The binder covers a face of β-sheet on bacterial holo-[acyl-carrier-protein] synthase. Isoleucines and a tyrosine form a hydrophobic patch there, alongside serines, a histidine, a lysine and a glutamate.

Target sequence: MIAGIGTDIVEIHRIRDVKHLDRFKKRILTSAEIEKYDAFNSKDRKLHYLAGRFAAKEAFSKAIGTGIGNLNFTDIEILNDEKGKPYINHNFKEFIAHISISHSKQNAIAYVILENI

Starting minibinder, 68 residues: PSLGVNAKDPADRIALYRSAVEHALAIDDREMLRALARFLARFARSENPALRRFGRRELARVRRRLRQ

The two are predicted to dock like this:
Amino acid sequence: MIAGIGTDIVEIHRIRDVKHLDRFKKRILTSAEIEKYDAFNSKDRKLHYLAGRFAAKEAFSKAIGTGIGNLNFTDIEILNDEKGKPYINHNFKEFIAHISISHSKQNAIAYVILENI
Amino acid sequence: PSLGVNAKDPADRIALYRSAVEHALAIDDREMLRALARFLARFARSENPALRRFGRRELARVRRRLRQ
Repeated sequence: MIAGIGTDIVEIHRIRDVKHLDRFKKRILTSAEIEKYDAFNSKDRKLHYLAGRFAAKEAFSKAIGTGIGNLNFTDIEILNDEKGKPYINHNFKEFIAHISISHSKQNAIAYVILENI
Repeated sequence: PSLGVNAKDPADRIALYRSAVEHALAIDDREMLRALARFLARFARSENPALRRFGRRELARVRRRLRQ
């Protein structure tokens, strides 16, 4: 059974222009994600990373169908496997989540598909 | 583009999955294409004619790419 699908687009400039970026980062990213964020050596790569994770967590929330309002962003963790592919850690044991993220100069775009186990 | 929804209506599901297929093809995301193929295969077996036609068409596109 198909449980859901979600997508979101985030403009990079919206992330760049956040008034308190450190607070925003901490609201969106888990500790493990912050470690990855901090390891990037350029501000542009940091912004694209943060924008991509934000878009993906929004897409996940839409796929669940409740919006992020019922989930904290830090309840969703998106890491990369040894091949560099993103995967989602989440507390919904009834779903497998498939995720795809891409970037352009201006946008991060994410898709999430939920499949019932 | 439309923000994601938990698609209940067949037309909305088609639109979202079409967008996901186009995205995965554009960036050659092979793991997403494989996941989409499973969903499209289920659509291709649907009693709903629109879902069935969509599923069959897009599944062929995805499988063709995966063979490359």

The binder's first helix lies across target I5, Y111 and S100, and its second across target H98, I113 and E115. Each mutant is compared with the parent sequence, the best design up to that point. All structures and outcomes here are computed, and none comes from an experiment.

We begin with E31L in the second helix, where the glutamate rests against target K85. E31L likely makes a poorer binder than the parent sequence. Leucine still touches K85, so the contacts do not explain the loss; a polar residue may simply be a better neighbour for the lysine.

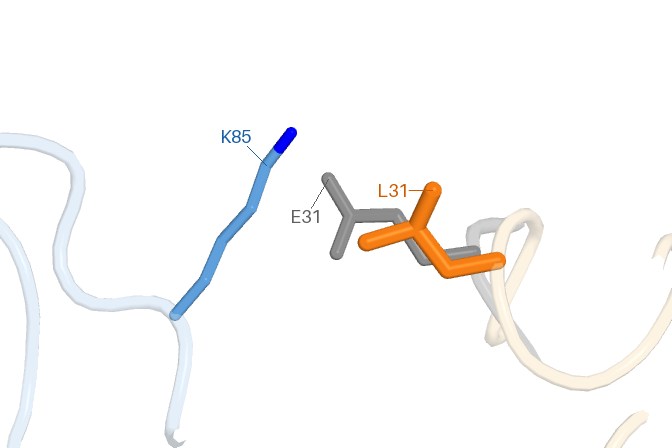
E31L beside target K85, with the old side chain gray, the new one orange and target residues blue. Only one of the repeated predictions is pictured each time, with dashes for its possible hydrogen bonds; some don't hold up in repeat predictions, and the text doesn't count them.

A35Q/F39M changes an alanine lying on target H98 and a phenylalanine lying on target I113 and E115. All told, this mutant is predicted to bind much more weakly. It has no reliable placement on the target. Glutamine may crowd H98, but the two mutations cannot be separated.

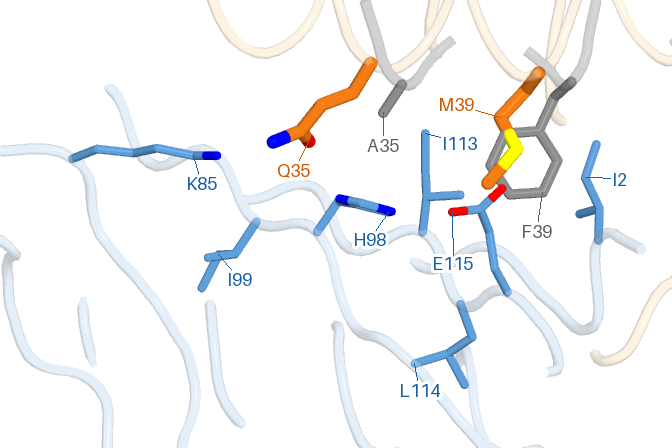
A35Q/F39M near target H98, I113 and E115.

V5K/A20Y replaces a loop valine that grazes target I5 and K62, and a first-helix alanine set against target Y111. What it produces is far weaker predicted binding. The docking is uncertain; plausibly, tyrosine cannot fit where a methyl group sat, though the lysine may contribute.

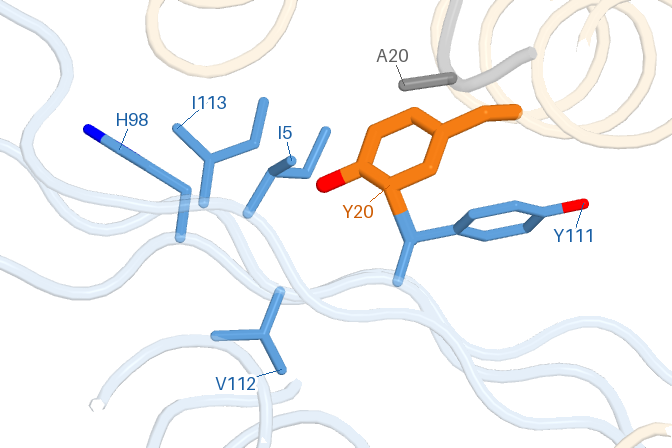
A20Y with target I5, Y111 and I113.

In D29H/F39W, the loop aspartate being replaced forms a salt bridge with target K85 and a hydrogen bond to target S100, while binder F39 covers target I113 and E115. The pair sharply reduces predicted affinity. No dependable complex emerges, and either the lost charge or the larger ring could be responsible.

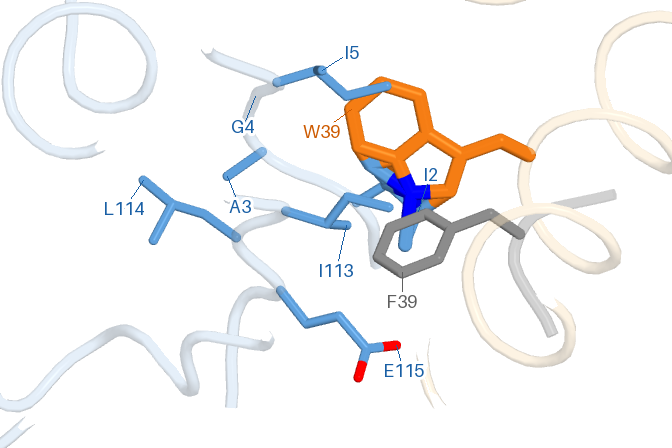
F39W, from D29H/F39W, near target I2, I113 and E115.

Now take F39W alone, changing the ring over target I113 and E115 while keeping the aspartate. This is likely a far poorer binder than the parent sequence. Its position is unresolved, but tryptophan suffices for a large loss, perhaps because its double ring needs too much room.

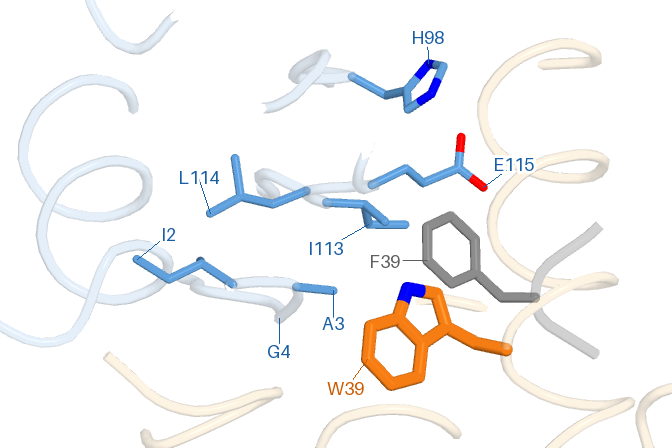
F39W with target H98, I113 and E115.

G4W/L16F/A20N alters a loop glycine that brushes target G6, T7 and K62, plus first-helix residues on target I5 and Y111, respectively. Overall, the mutant is expected to bind more weakly. Its contacts cannot be assigned. Every mutation adds bulk, which suggests crowding without identifying a culprit.

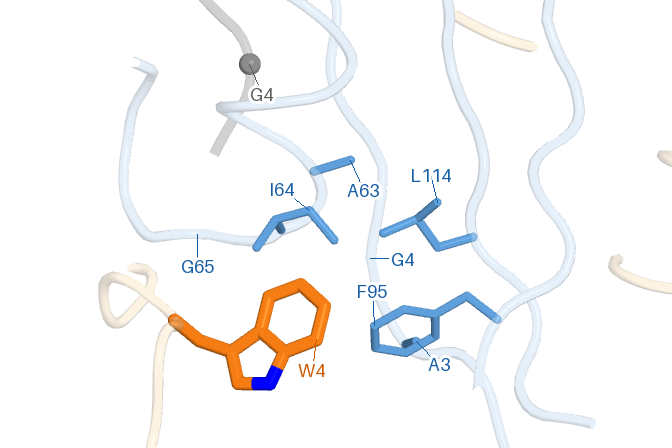
G4W, overlaid on the parent's pose, near target A63, I64 and G65.

F39Y adds a hydroxyl to the ring that meets target I113 and E115. The computed result is much weaker binding. With no trustworthy pose, we can only infer that the site resists a longer ring or an added polar group.

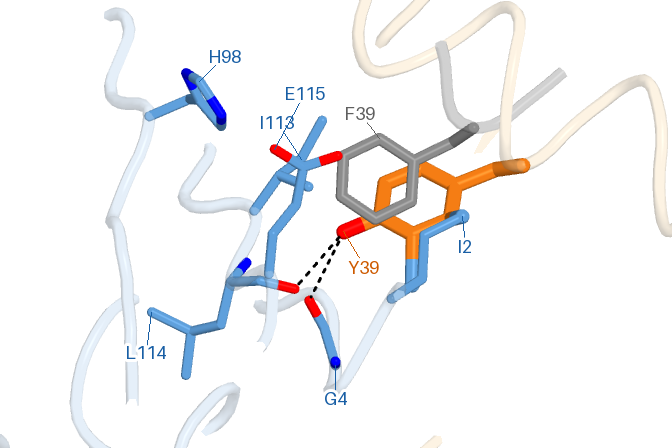
F39Y beside target I2, I113 and E115.

A35Y puts an aromatic ring in place of the methyl group facing target H98. The substitution greatly reduces modelled affinity. The binder finds no clear seat, probably because the second helix runs too close to the sheet here to accommodate tyrosine.

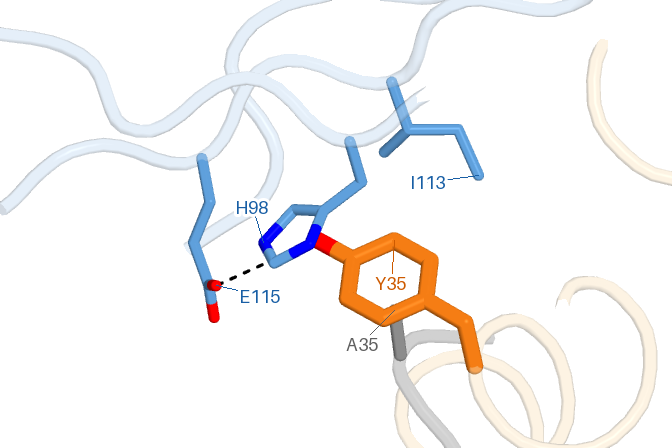
A35Y with target H98, I113 and E115.

G4N/S19V/M32Q changes the lightly engaged loop glycine, a serine hydrogen-bonded to target Y111, and a methionine spread over target H98, I99, S100 and I113. It likely gives a much poorer binder than the parent sequence. The new interface is undefined. Valine cannot make the serine's bond, and glutamine brings an amide into hydrophobic packing; either might be costly.

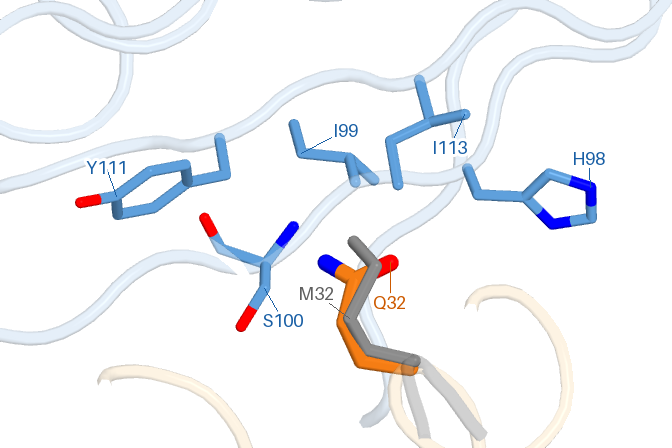
M32Q, overlaid on the parent's pose, with target H98, S100 and I113.

H23Y/F43M replaces a histidine that hydrogen-bonds to target S100 and leans on target Y111, and a phenylalanine with no lasting target contact. Taken together, the mutations are predicted to weaken binding severely. No firm pose remains. Tyrosine may overshoot S100, or methionine may disturb the binder's own packing.

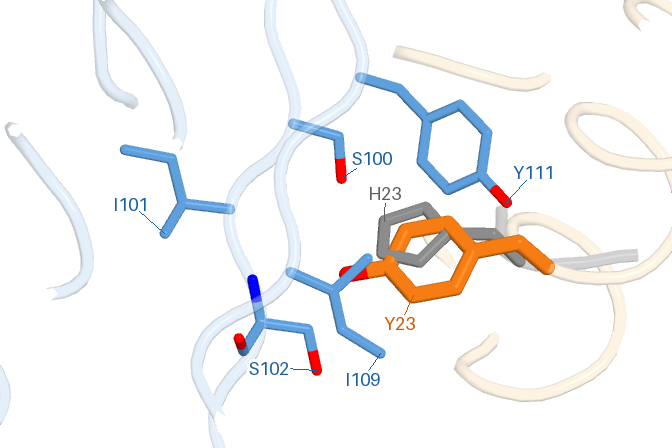
H23Y near target S100, S102 and Y111.

S2T/S19I/M32Y changes a free loop serine, the serine bonded to target Y111, and the methionine over target H98 to S100 and I113. What this produces is much weaker computed binding. The arrangement is again uncertain. Losing the hydrogen bond or burying tyrosine's hydroxyl could explain it, but neither is tested alone.

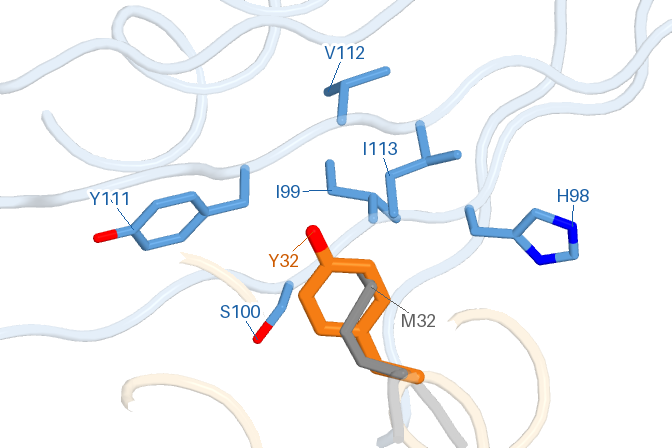
M32Y with target H98, S100, Y111 and I113.

P1S/F39V/R64E replaces a terminal proline that skims target I9, the ring on target I113 and E115, and a third-helix arginine outside the interface. The combination enhances predicted affinity and becomes the parent sequence. Binder V39 now meets target I2, S1 makes only glancing contacts, and E64 makes no steady ones. Binder R38 loses its hydrogen bond to target H98. A smaller hydrophobe at 39 may let the helix settle more comfortably, though valine cannot take sole credit.

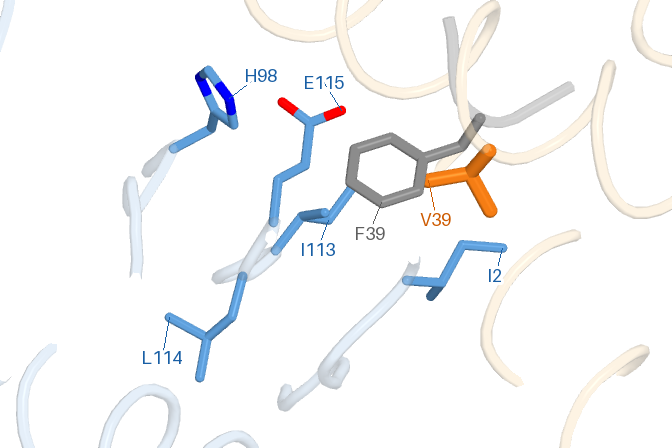
F39V among target I2, H98, I113 and E115.

Y17F/E31S removes the hydroxyl from a tyrosine on target I5 and shortens the residue beside target K85. All told, this mutant is predicted to bind more strongly, and both mutations are carried forward. Binder F17 touches target I113 as well as I5, while S31 keeps the lysine contact. A plain ring plausibly suits the isoleucines, and serine, unlike leucine, keeps position 31 polar; their shares of the gain are unknown.

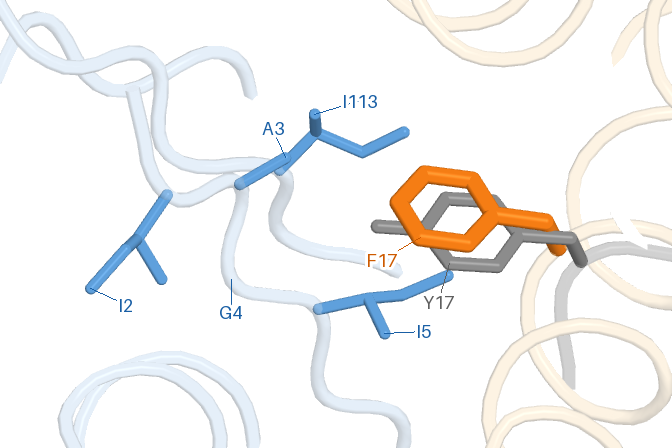
Y17F beside target I5 and I113.

M32F exchanges the methionine on target H98, I99, S100 and I113 for phenylalanine. This is likely a better binder, and it becomes the parent sequence. The ring keeps those contacts and reaches target Y111, while binder H23 now also presses against target S100. A broad, rigid, nonpolar side chain seems to fill this space more completely.

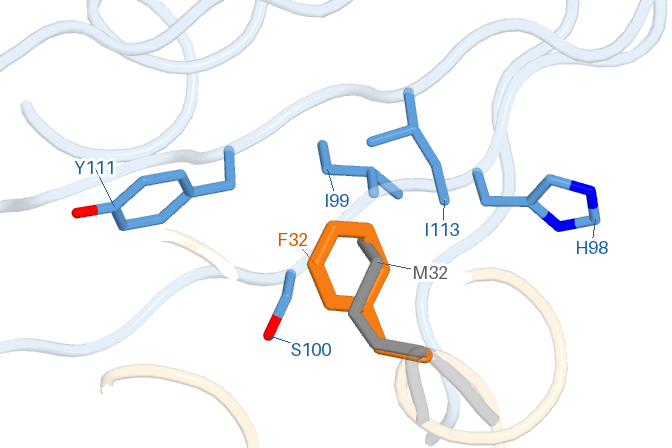
M32F over target H98, I99, S100, Y111 and I113.

V21T/S31E/F32M changes a first-helix valine with no stable target contact, the serine by target K85, and the ring spanning target H98 to Y111 across the sheet. The outcome is far weaker predicted binding. Binder E31 still meets K85, but M32 falls short of Y111, and binder H23 loses its packing against target S100. This fits the value of F32, although the other mutations may add to the loss.

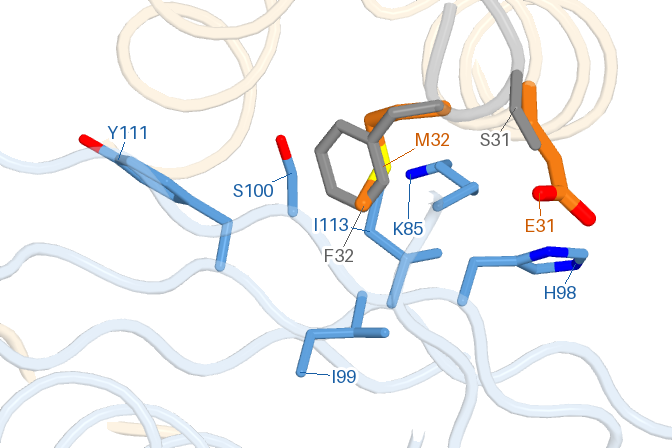
S31E/F32M with target K85, S100 and Y111.

G4I/R38L/R42Y replaces the glycine now grazing target I5, T7 and K62, an arginine salt-bridged to target E115, and another resting on target M1. These substitutions strongly reduce expected affinity. The binder shifts: its I4 brushes target I2 to I5, L38 scarcely reaches E115, and Y42 has no steady partner. Binder N6 gains a hydrogen bond to the backbone of target I5, and V39 picks up target I2. These gains apparently cannot offset the shift and the lost salt bridge.

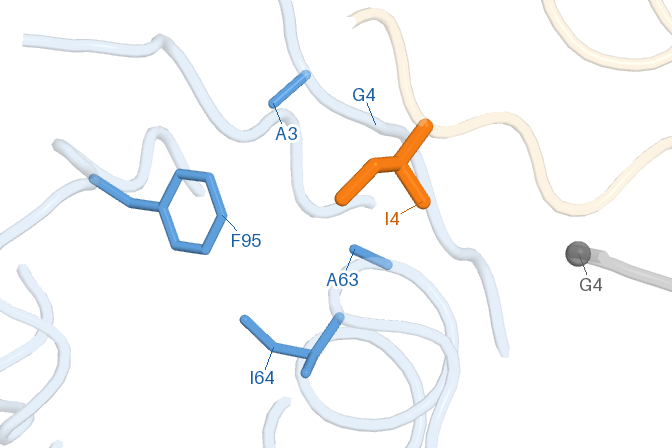
G4I near target A3, G4 and A63, with the parent binder overlaid on the new pose.

N6T changes a loop asparagine in faint contact with target I2, G4, K62, A63 and G65. The mutant is likely on par with the parent sequence, which is retained. Threonine hydrogen-bonds to the backbone of K62 and lies against G65. Ordering a flexible loop may cost about as much as these contacts return.

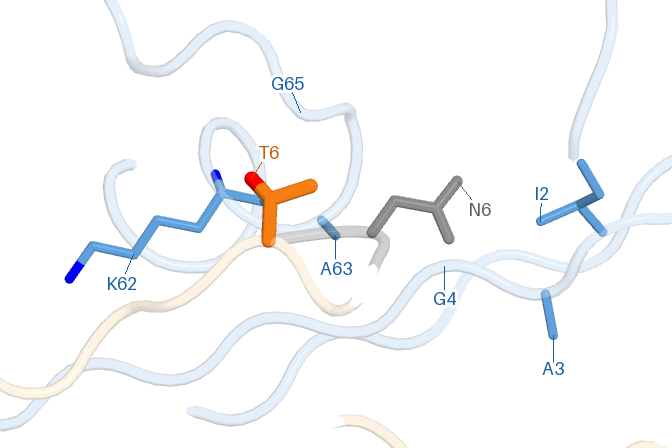
N6T beside target K62, A63 and G65.

S31E/F32M/V39F restores starting residues in place of the serine by target K85, the central phenylalanine on the sheet, and the valine now on target A3. Altogether, the mutant is modelled to bind much more weakly. Binder E31 has no steady contact, F39 meets target I2 and I113, and binder I27 leaves target S102. Binder M32 touches the same residues as the ring did, so quality of fit may matter more than which residues are reached.

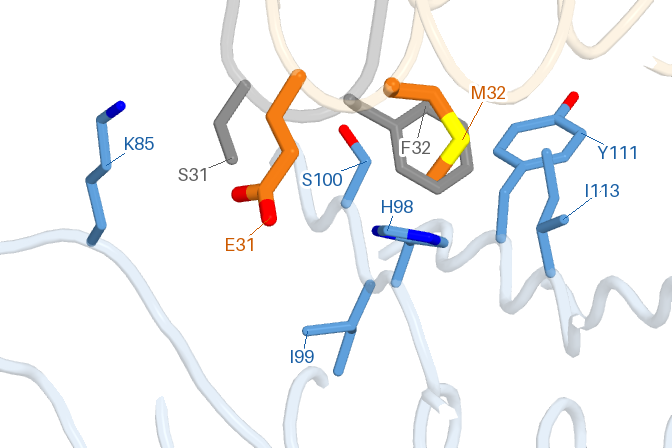
S31E/F32M with target K85, H98, Y111 and I113.

The best design is therefore P1S/Y17F/E31S/M32F/F39V/R64E, predicted to bind far better than the start and modelled with a confident interface.

Final sequence: SSLGVNAKDPADRIALFRSAVEHALAIDDRSFLRALARVLARFARSENPALRRFGRRELARVRERLRQ

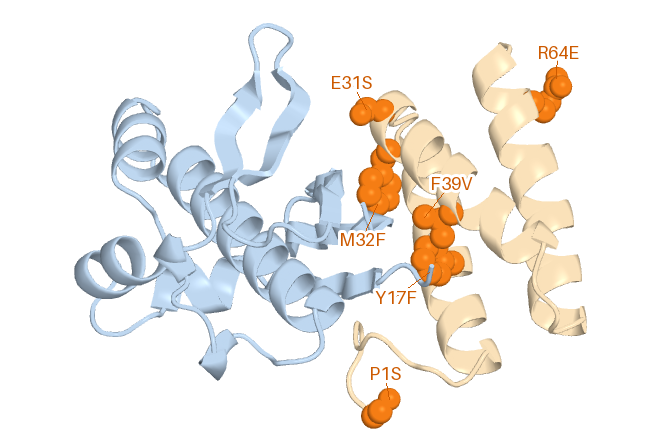
The final complex, with the target pale blue, the binder pale orange and side chains that differ from the start as orange spheres.

For this target, the predictions favor a closely fitted hydrophobic centre: binder L16 and F17 on target I5, binder L36 on target I113, and phenylalanine at binder position 32, the only gain traced to a single mutation. They favor small residues at binder positions 20 and 35, and a compact hydrophobe at 39.

Around that centre, the favored design keeps polar partners: binder S19 for target Y111, binder H23 and D29 for target S100, binder S31 beside target K85, and binder R38 for target E115. Support for most of these comes from combined mutations, so it is less direct. The clearest things to avoid are tyrosine at binder position 35, tyrosine or tryptophan at 39, and leucine at 31. Extra contacts from the binder's N-terminal loop bring no evident predicted benefit.